# Side-chain changes in a nanobody against a TrbM/KikA/MpfK family protein

Target, a TrbM/KikA/MpfK family conjugal transfer protein from Paraburkholderia: MKKVIATLVIAASGFVIDTSAHASDACETIICLAGLLQGSGGGSECDSAVAEYFDIVPTRHGHPDLSAMPKQRLAFLNQCSSDVGTWKTDINNAYGQTY

Starting nanobody (VHH): QVQLQESGGGLVQPGGSLRLSCAASGSISDKNYLGWYRQAPGKQREPVAISISEDDAIYAEPVKGRFTISRDNAQNKVYLQMNSLKPEDTAVYYCWLFDSRSGSESWGQGTQVTVSS

The predicted pose of the binder on its target:
Amino acid sequence: MKKVIATLVIAASGFVIDTSAHASDACETIICLAGLLQGSGGGSECDSAVAEYFDIVPTRHGHPDLSAMPKQRLAFLNQCSSDVGTWKTDINNAYGQTY
Amino acid sequence: QVQLQESGGGLVQPGGSLRLSCAASGSISDKNYLGWYRQAPGKQREPVAISISEDDAIYAEPVKGRFTISRDNAQNKVYLQMNSLKPEDTAVYYCWLFDSRSGSESWGQGTQVTVSS
Repeated sequence: MKKVIATLVIAASGFVIDTSAHASDACETIICLAGLLQGSGGGSECDSAVAEYFDIVPTRHGHPDLSAMPKQRLAFLNQCSSDVGTWKTDINNAYGQTY
Repeated sequence: QVQLQESGGGLVQPGGSLRLSCAASGSISDKNYLGWYRQAPGKQREPVAISISEDDAIYAEPVKGRFTISRDNAQNKVYLQMNSLKPEDTAVYYCWLFDSRSGSESWGQGTQVTVSS
């Protein structure tokens, strides 16, 4: 799926869905969050990539939707087409409902 | 476009060690993630170790504690020290570079590592 998709502005958070840019950002996010899981901070170069994942906080009636949140976060990680082993699943199991 | 060239692969007995080197054709800095992927016959290419910066690295679980990635930005090189090698480590090892500013990737041609009696 081309996803939800190219250049949709979904919230005032500055979240932008652009297929080509997000494919690149998703791979960087996976690398940075895998580092976080392993206790490697990644430094300031990882700040925006990490924020992009954690800024995915769907809401329902003004509250975080804990059912939708890990699904949308995993969909974002799946935009990375590189084979990153188990890191997508590891990240989303650890952080998928953290906001 | 940065070009990457690996060296240091070869045949080694289980329990042995190898050191892979990768030379980059252009300048590298802490704006570049640098690392190693590997591909065993009949399998998909998988990450092995990634240097996020000169001070931070991540490792795939099967190699954690046995492999160490390092980089020398001044010499445009990245290295993989591979200790306690197992037959399961047999693969073509590819150097990989990601430019965090542009989102672009570069891949080396690969170097064969074979761990066998």

The site spans target helices and neighbouring loops. The target's Ile31, Ala34 and Trp87 offer a nonpolar surface, Glu28 and Glu45 carry negative charge, and the loop from Ser40 to Gly42 exposes backbone groups. The nanobody meets the site with all three CDRs and part of its framework. Numbering is sequential along each chain, not by an antibody scheme.

All structures and binding outcomes here are computed, and none has been measured. Each design is compared with the parent sequence, the best so far, and its changes are carried forward only where stated.

## p.Phe98Tyr

Phe98 in CDR3 rests against target Glu28. With tyrosine here, predicted binding is about the same. The ring keeps its contact and the residue gains a hydrogen bond to Glu28, which may only repay the cost of taking both groups out of water.

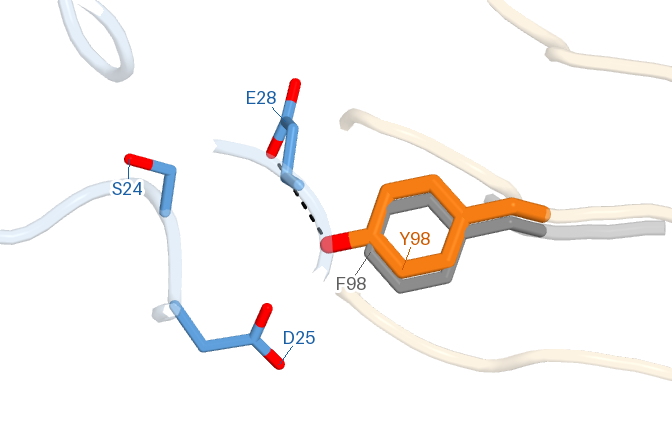
The change p.Phe98Tyr beside target Ser24, Asp25 and Glu28, with the old side chain gray, the new one orange and target residues blue. Each close-up shows one of several predicted models, with close polar atoms joined by dashes; the description keeps to bonds found in a majority of the models.

## p.Asp56Ser

Asp56 in CDR2 lies against target Gly42. The serine design is an equivalent predicted binder. Ser56 hydrogen-bonds to the backbone of target Ser40 and Gly41, so a small hydroxyl appears to fit this loop without conferring an advantage.

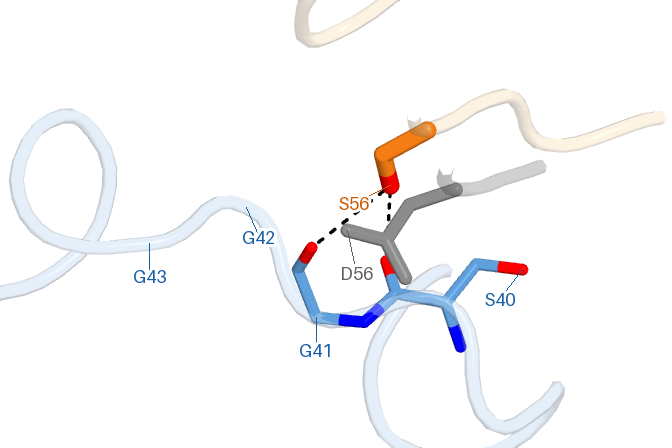
The change p.Asp56Ser at the target loop from Ser40 to Gly43.

## p.Tyr33Ile/p.Tyr59Ile

Tyr33 in CDR1 touches target Glu28, Ile31 and Cys32 and hydrogen-bonds to Glu28, while the backbone of Tyr59 in CDR2 bonds to target Gln38. With isoleucine at both positions, the design is predicted to bind worse. No reliable complex emerges, so either lost ring could be responsible.

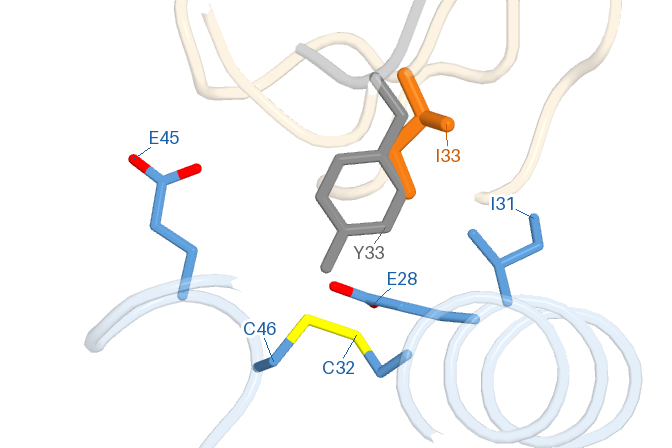
The change p.Tyr33Ile near target Glu28, Ile31 and Cys32.

## p.Tyr33Phe

This change removes only the hydroxyl of binder Tyr33, a hydrogen-bond partner of target Glu28. The design is predicted to bind better and becomes the parent sequence. Phe33 still lies against target Glu28 and Ile31, and binder Asp56 now reaches target Gly41. The ring seems to be the useful part, and burying the hydroxyl may cost more than its bond returns.

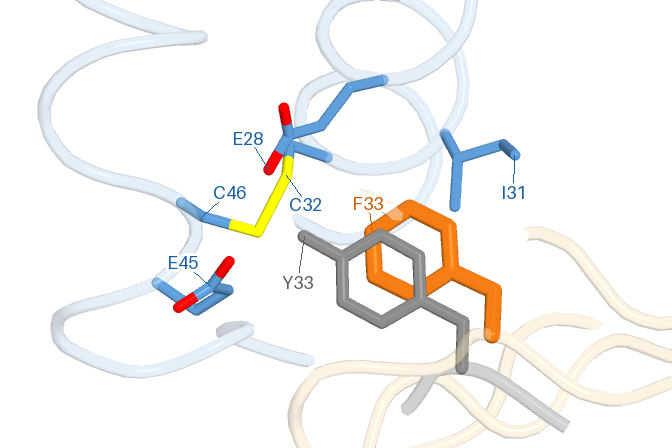
The change p.Tyr33Phe among target Glu28, Ile31, Cys32 and Glu45.

## p.Phe33Leu

Leucine replaces binder Phe33, whose ring covers target Glu28 and Ile31. The result is a much poorer predicted binder that cannot be placed on the target with confidence. Hydrophobicity alone appears insufficient, probably because leucine lacks the reach and flat face of the ring.

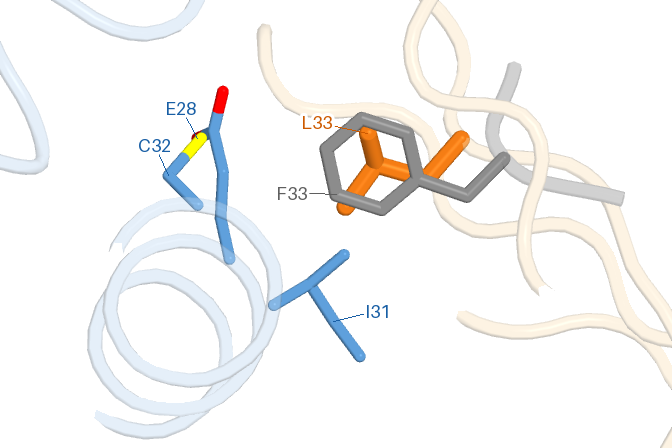
The change p.Phe33Leu facing target Glu28, Ile31 and Cys32.

## p.Gly103Ala

Gly103 in CDR3 only grazes target Ser24. Alanine leaves predicted binding essentially unchanged. It settles against Ser24 and hydrogen-bonds to it through its own backbone, but such a peripheral contact may be too exposed to matter.

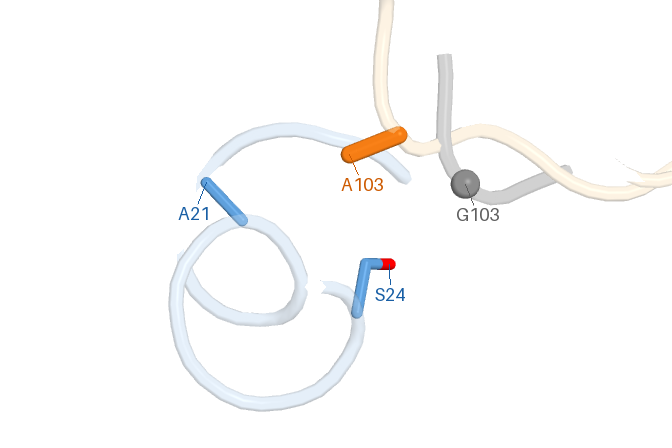
The change p.Gly103Ala near target Ala21 and Ser24.

## p.Asp56Asn/p.Ile58His

Binder Asp56 touches target Ser40 and Gly41, and Ile58, also in CDR2, nestles among target Ile31, Ala34, Gly35, Gln38 and Trp87. The design is predicted to bind far worse, with no dependable bound arrangement. A polar imidazole in largely nonpolar surroundings is a plausible cause, although the two changes are not separated.

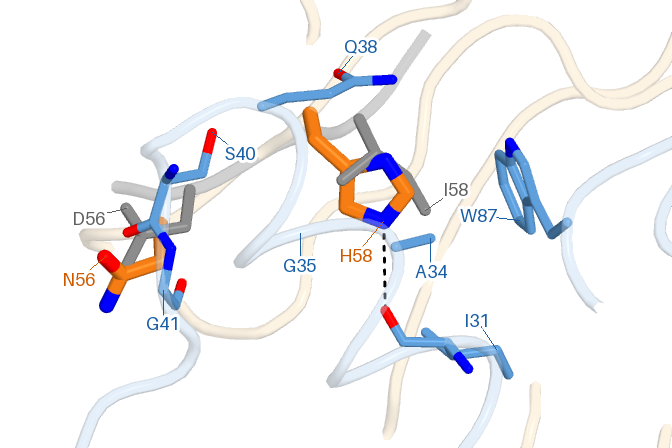
The changes p.Asp56Asn/p.Ile58His with target Ile31, Gln38, Ser40 and Trp87.

## p.Phe33Ile/p.Trp96Phe

Binder Phe33 and Trp96, the latter in CDR3, both contact target Ile31, and Phe33 also meets target Glu28. Shrinking both gives a much poorer predicted binder whose placement is uncertain. The smaller side chains may leave Ile31 poorly covered, but the share of each is unknown.

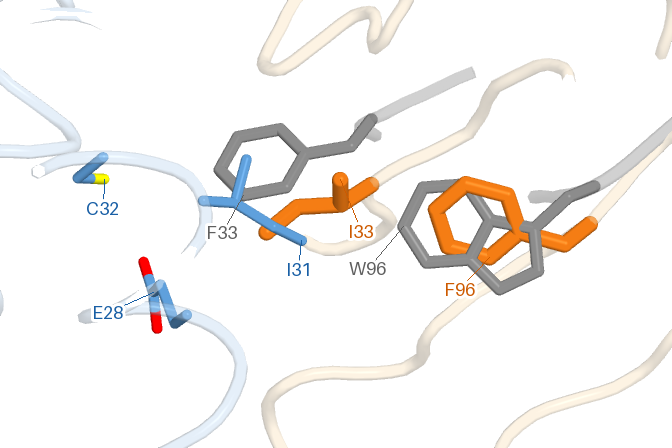
The changes p.Phe33Ile/p.Trp96Phe around target Glu28, Ile31 and Cys32.

## p.Ile50Lys/p.Asp56Leu

Ile50 in CDR2 sits against target Ile31 and Trp87, and binder Asp56 against target Ser40 and Gly41. This design is predicted to bind far worse and yields no trustworthy complex. Lysine would bring charge to a nonpolar patch, and leucine would offer hydrocarbon to polar backbone. Either mismatch could contribute.

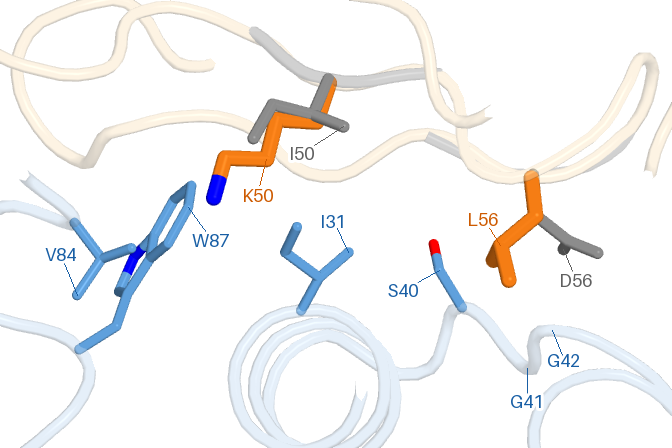
The changes p.Ile50Lys/p.Asp56Leu laid onto the parent's pose, near target Ile31, Ser40, Gly41 and Trp87.

## p.Asp56Ser/p.Ser100Arg

Binder Asp56 adjoins target Ser40 and Gly41, while Ser100 in CDR3 scarcely reaches target Glu28 and Glu45. The pair is predicted to bind far better, and both changes enter the parent sequence.

Arg100 lies along both glutamates, forming a salt bridge to Glu28 and a hydrogen bond to the backbone of Glu45. Ser56 again bonds to the target loop's backbone. Elsewhere, binder Tyr37 meets target Asp83 and binder Ile52 meets target Ile31, while binder Ile58 and Phe98 leave target Gly35 and Glu28, respectively. Since p.Asp56Ser alone is neutral in the starting sequence, the long cationic arginine is the likelier source of the gain, though the two may cooperate.

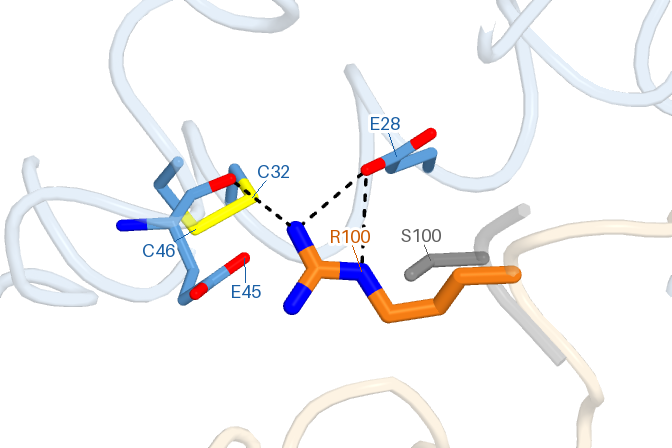
The change p.Ser100Arg beside target Glu28, Cys32, Glu45 and Cys46.

## p.Tyr59Ile

Binder Tyr59, whose backbone bonds to target Gln38, is now changed alone. The design is a much poorer predicted binder. The backbone bond survives, although framework Lys64 loses its contact with Gln38. These contacts hardly explain so large a drop; the ring may support the nanobody's own structure.

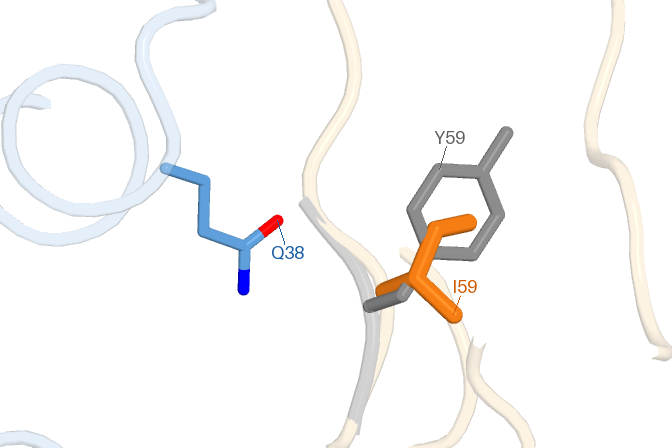
The change p.Tyr59Ile next to target Gln38.

## p.Phe98Ile/p.Ser102Asn

In the parent's CDR3, Phe98 now rests on target Cys27 and Ser102 brushes target Ser24. With both changed, the nanobody is predicted to bind far worse. Neither new residue holds a steady contact with the target. Isoleucine may be too short to replace the ring, though asparagine could also contribute to the loss.

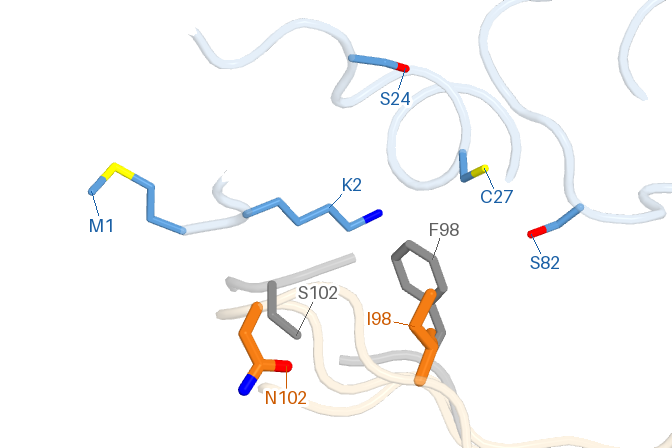
The changes p.Phe98Ile/p.Ser102Asn near target Ser24, Cys27 and Ser82.

## p.Ser56Leu

Binder Ser56 hydrogen-bonds to the backbone of target Ser40 and Gly41. Leucine makes a poorer predicted binder. It touches target Ser40 and Gly42 without those bonds, suggesting that the loop prefers a small polar partner such as serine or aspartate. Salt bridges also shift: binder Arg45 gains one to target Asp83, and binder Lys31 loses one to target Glu45.

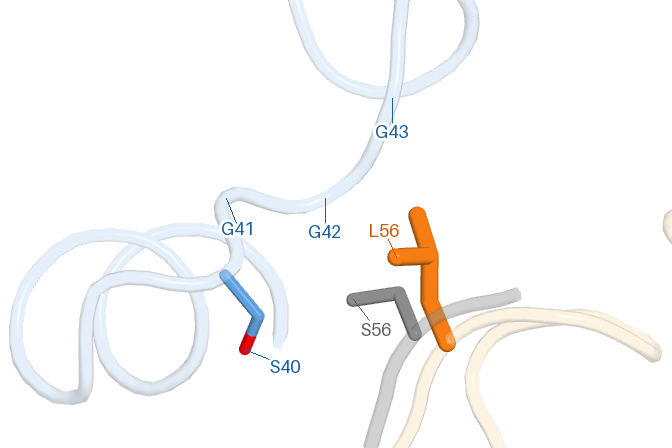
The change p.Ser56Leu along target Ser40 to Gly43.

## p.Phe98His/p.Arg100His

Binder Phe98 contacts target Cys27, and binder Arg100 engages target Glu28 and Glu45. The double histidine design is predicted to bind worse. His98 only skims Glu28, while His100 touches it without the salt bridge or the bond to Glu45. Shorter and mostly uncharged, histidine probably substitutes poorly for arginine, but the lost Cys27 contact may matter too.

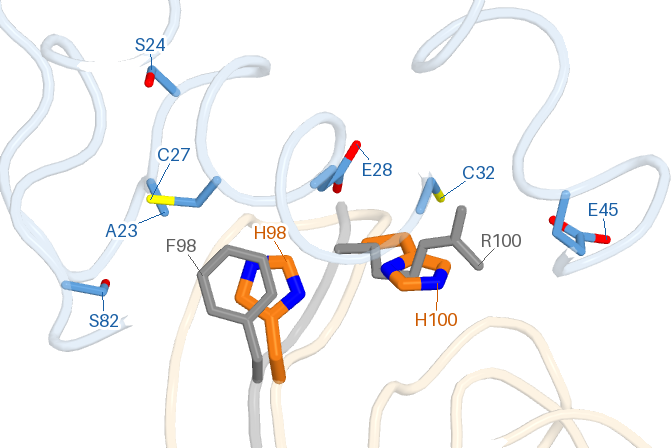
The changes p.Phe98His/p.Arg100His with target Cys27, Glu28 and Glu45.

## p.Ile58Trp/p.Gly103Ser

Binder Ile58 fits among target Ile31, Ala34, Gln38 and Trp87, whereas binder Gly103 hardly meets target Ser24. The design is predicted to bind far worse. Ser103 bonds to the backbone of Ser24, and binder Arg45 pairs with target Asp83. However, target Ile31 loses contact with binder positions 50, 52 and 58, as does target Gln38 with binder Lys64. The bulky indole plausibly props the surfaces apart, although it is not tested alone.

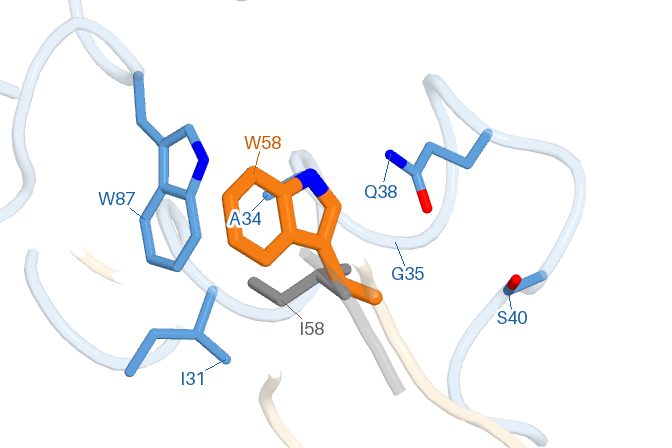
The change p.Ile58Trp among target Ile31, Ala34, Gln38 and Trp87.

## p.Ser53Thr/p.Phe98Tyr

Ser53 in CDR2 has no lasting target contact, and binder Phe98 lies on target Cys27. This design is a better predicted binder and becomes the parent sequence.

Tyr98 keeps the Cys27 contact, reaches target Ser24 and hydrogen-bonds to its backbone. Binder Thr53 and Asp30 now touch target Glu45, and binder Arg100 trades its packing against that glutamate for a salt bridge. Tyr98 has a different partner here than in the starting sequence, where it is neutral. The gain could come from that new setting, from Thr53, or from both.

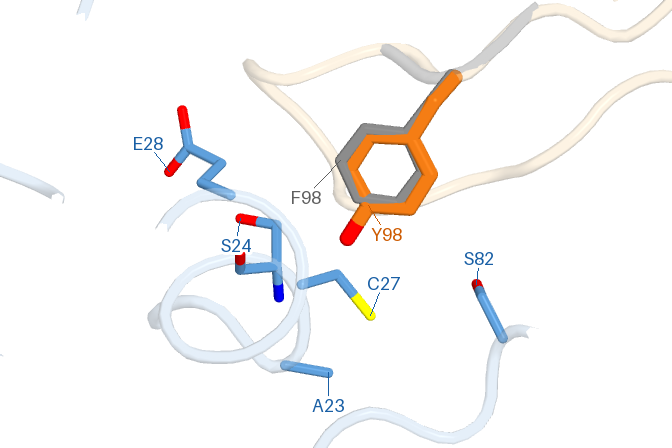
The change p.Phe98Tyr beside target Ser24, Cys27 and Glu28.

## p.Arg100Leu/p.Arg101Tyr

Binder Arg100 forms salt bridges with target Glu28 and Glu45, while its CDR3 neighbour Arg101 lightly touches target His22. Replacing both gives a poorer predicted binder. Leu100 retains only packing against Glu28, and Tyr101 just grazes target Lys2. Lost charge pairing is a likely reason, though the changes are not separated.

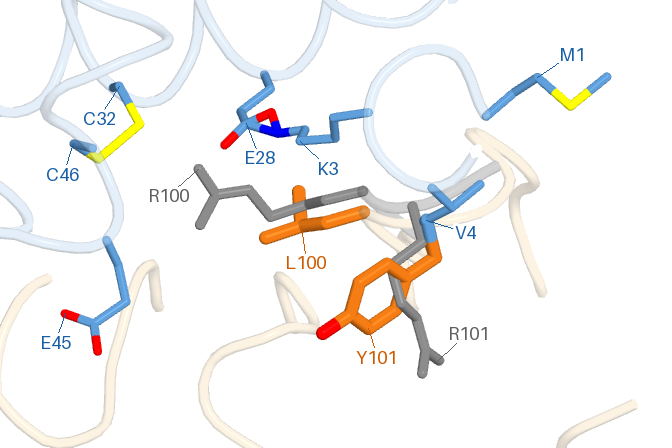
The changes p.Arg100Leu/p.Arg101Tyr near target Glu28, Cys32 and Glu45.

## The resulting nanobody

The best design overall carries p.Tyr33Phe/p.Ser53Thr/p.Asp56Ser/p.Phe98Tyr/p.Ser100Arg. It is predicted to bind far better than the starting nanobody, and its interface is modelled with confidence.

Final sequence: QVQLQESGGGLVQPGGSLRLSCAASGSISDKNFLGWYRQAPGKQREPVAISITEDSAIYAEPVKGRFTISRDNAQNKVYLQMNSLKPEDTAVYYCWLYDRRSGSESWGQGTQVTVSS

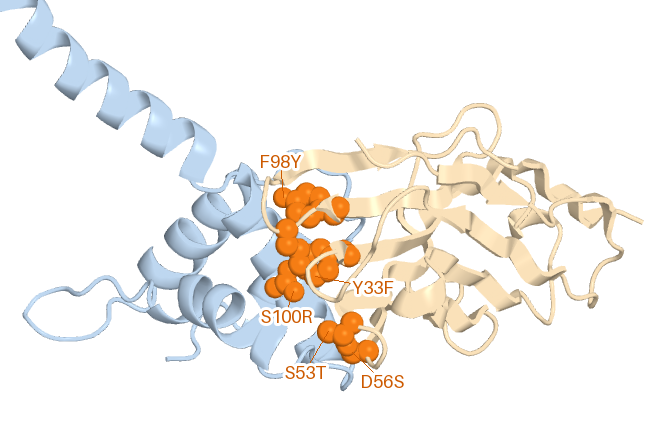
The whole final complex, with the target pale blue, the binder pale orange and side chains that differ from the start as orange spheres.

## What this target wants from a binder

The predictions favor a close nonpolar fit around target Ile31 and Trp87, supplied by binder Phe33, Ile50, Ile52, Ile58 and Trp96, with framework Pro47 alongside. Position 33 does best with a plain aromatic ring. Designs that shrink the side chains at 33 and 96, put charge at 50, or put histidine or tryptophan at 58 fare poorly, though only position 33 is tested alone.

Around this core, the predictions favor binder Arg100 facing target Glu28 and Glu45, a small polar residue at binder position 56 against the glycine-rich loop, and phenylalanine or tyrosine at 98, with Tyr98 and Thr53 together doing best. Binder Tyr59 is worth keeping even though it bonds through its backbone. Leucine at 33 or 56 is best avoided, as is giving up core packing for a peripheral contact, since an added hydrogen bond often leaves predicted binding unchanged.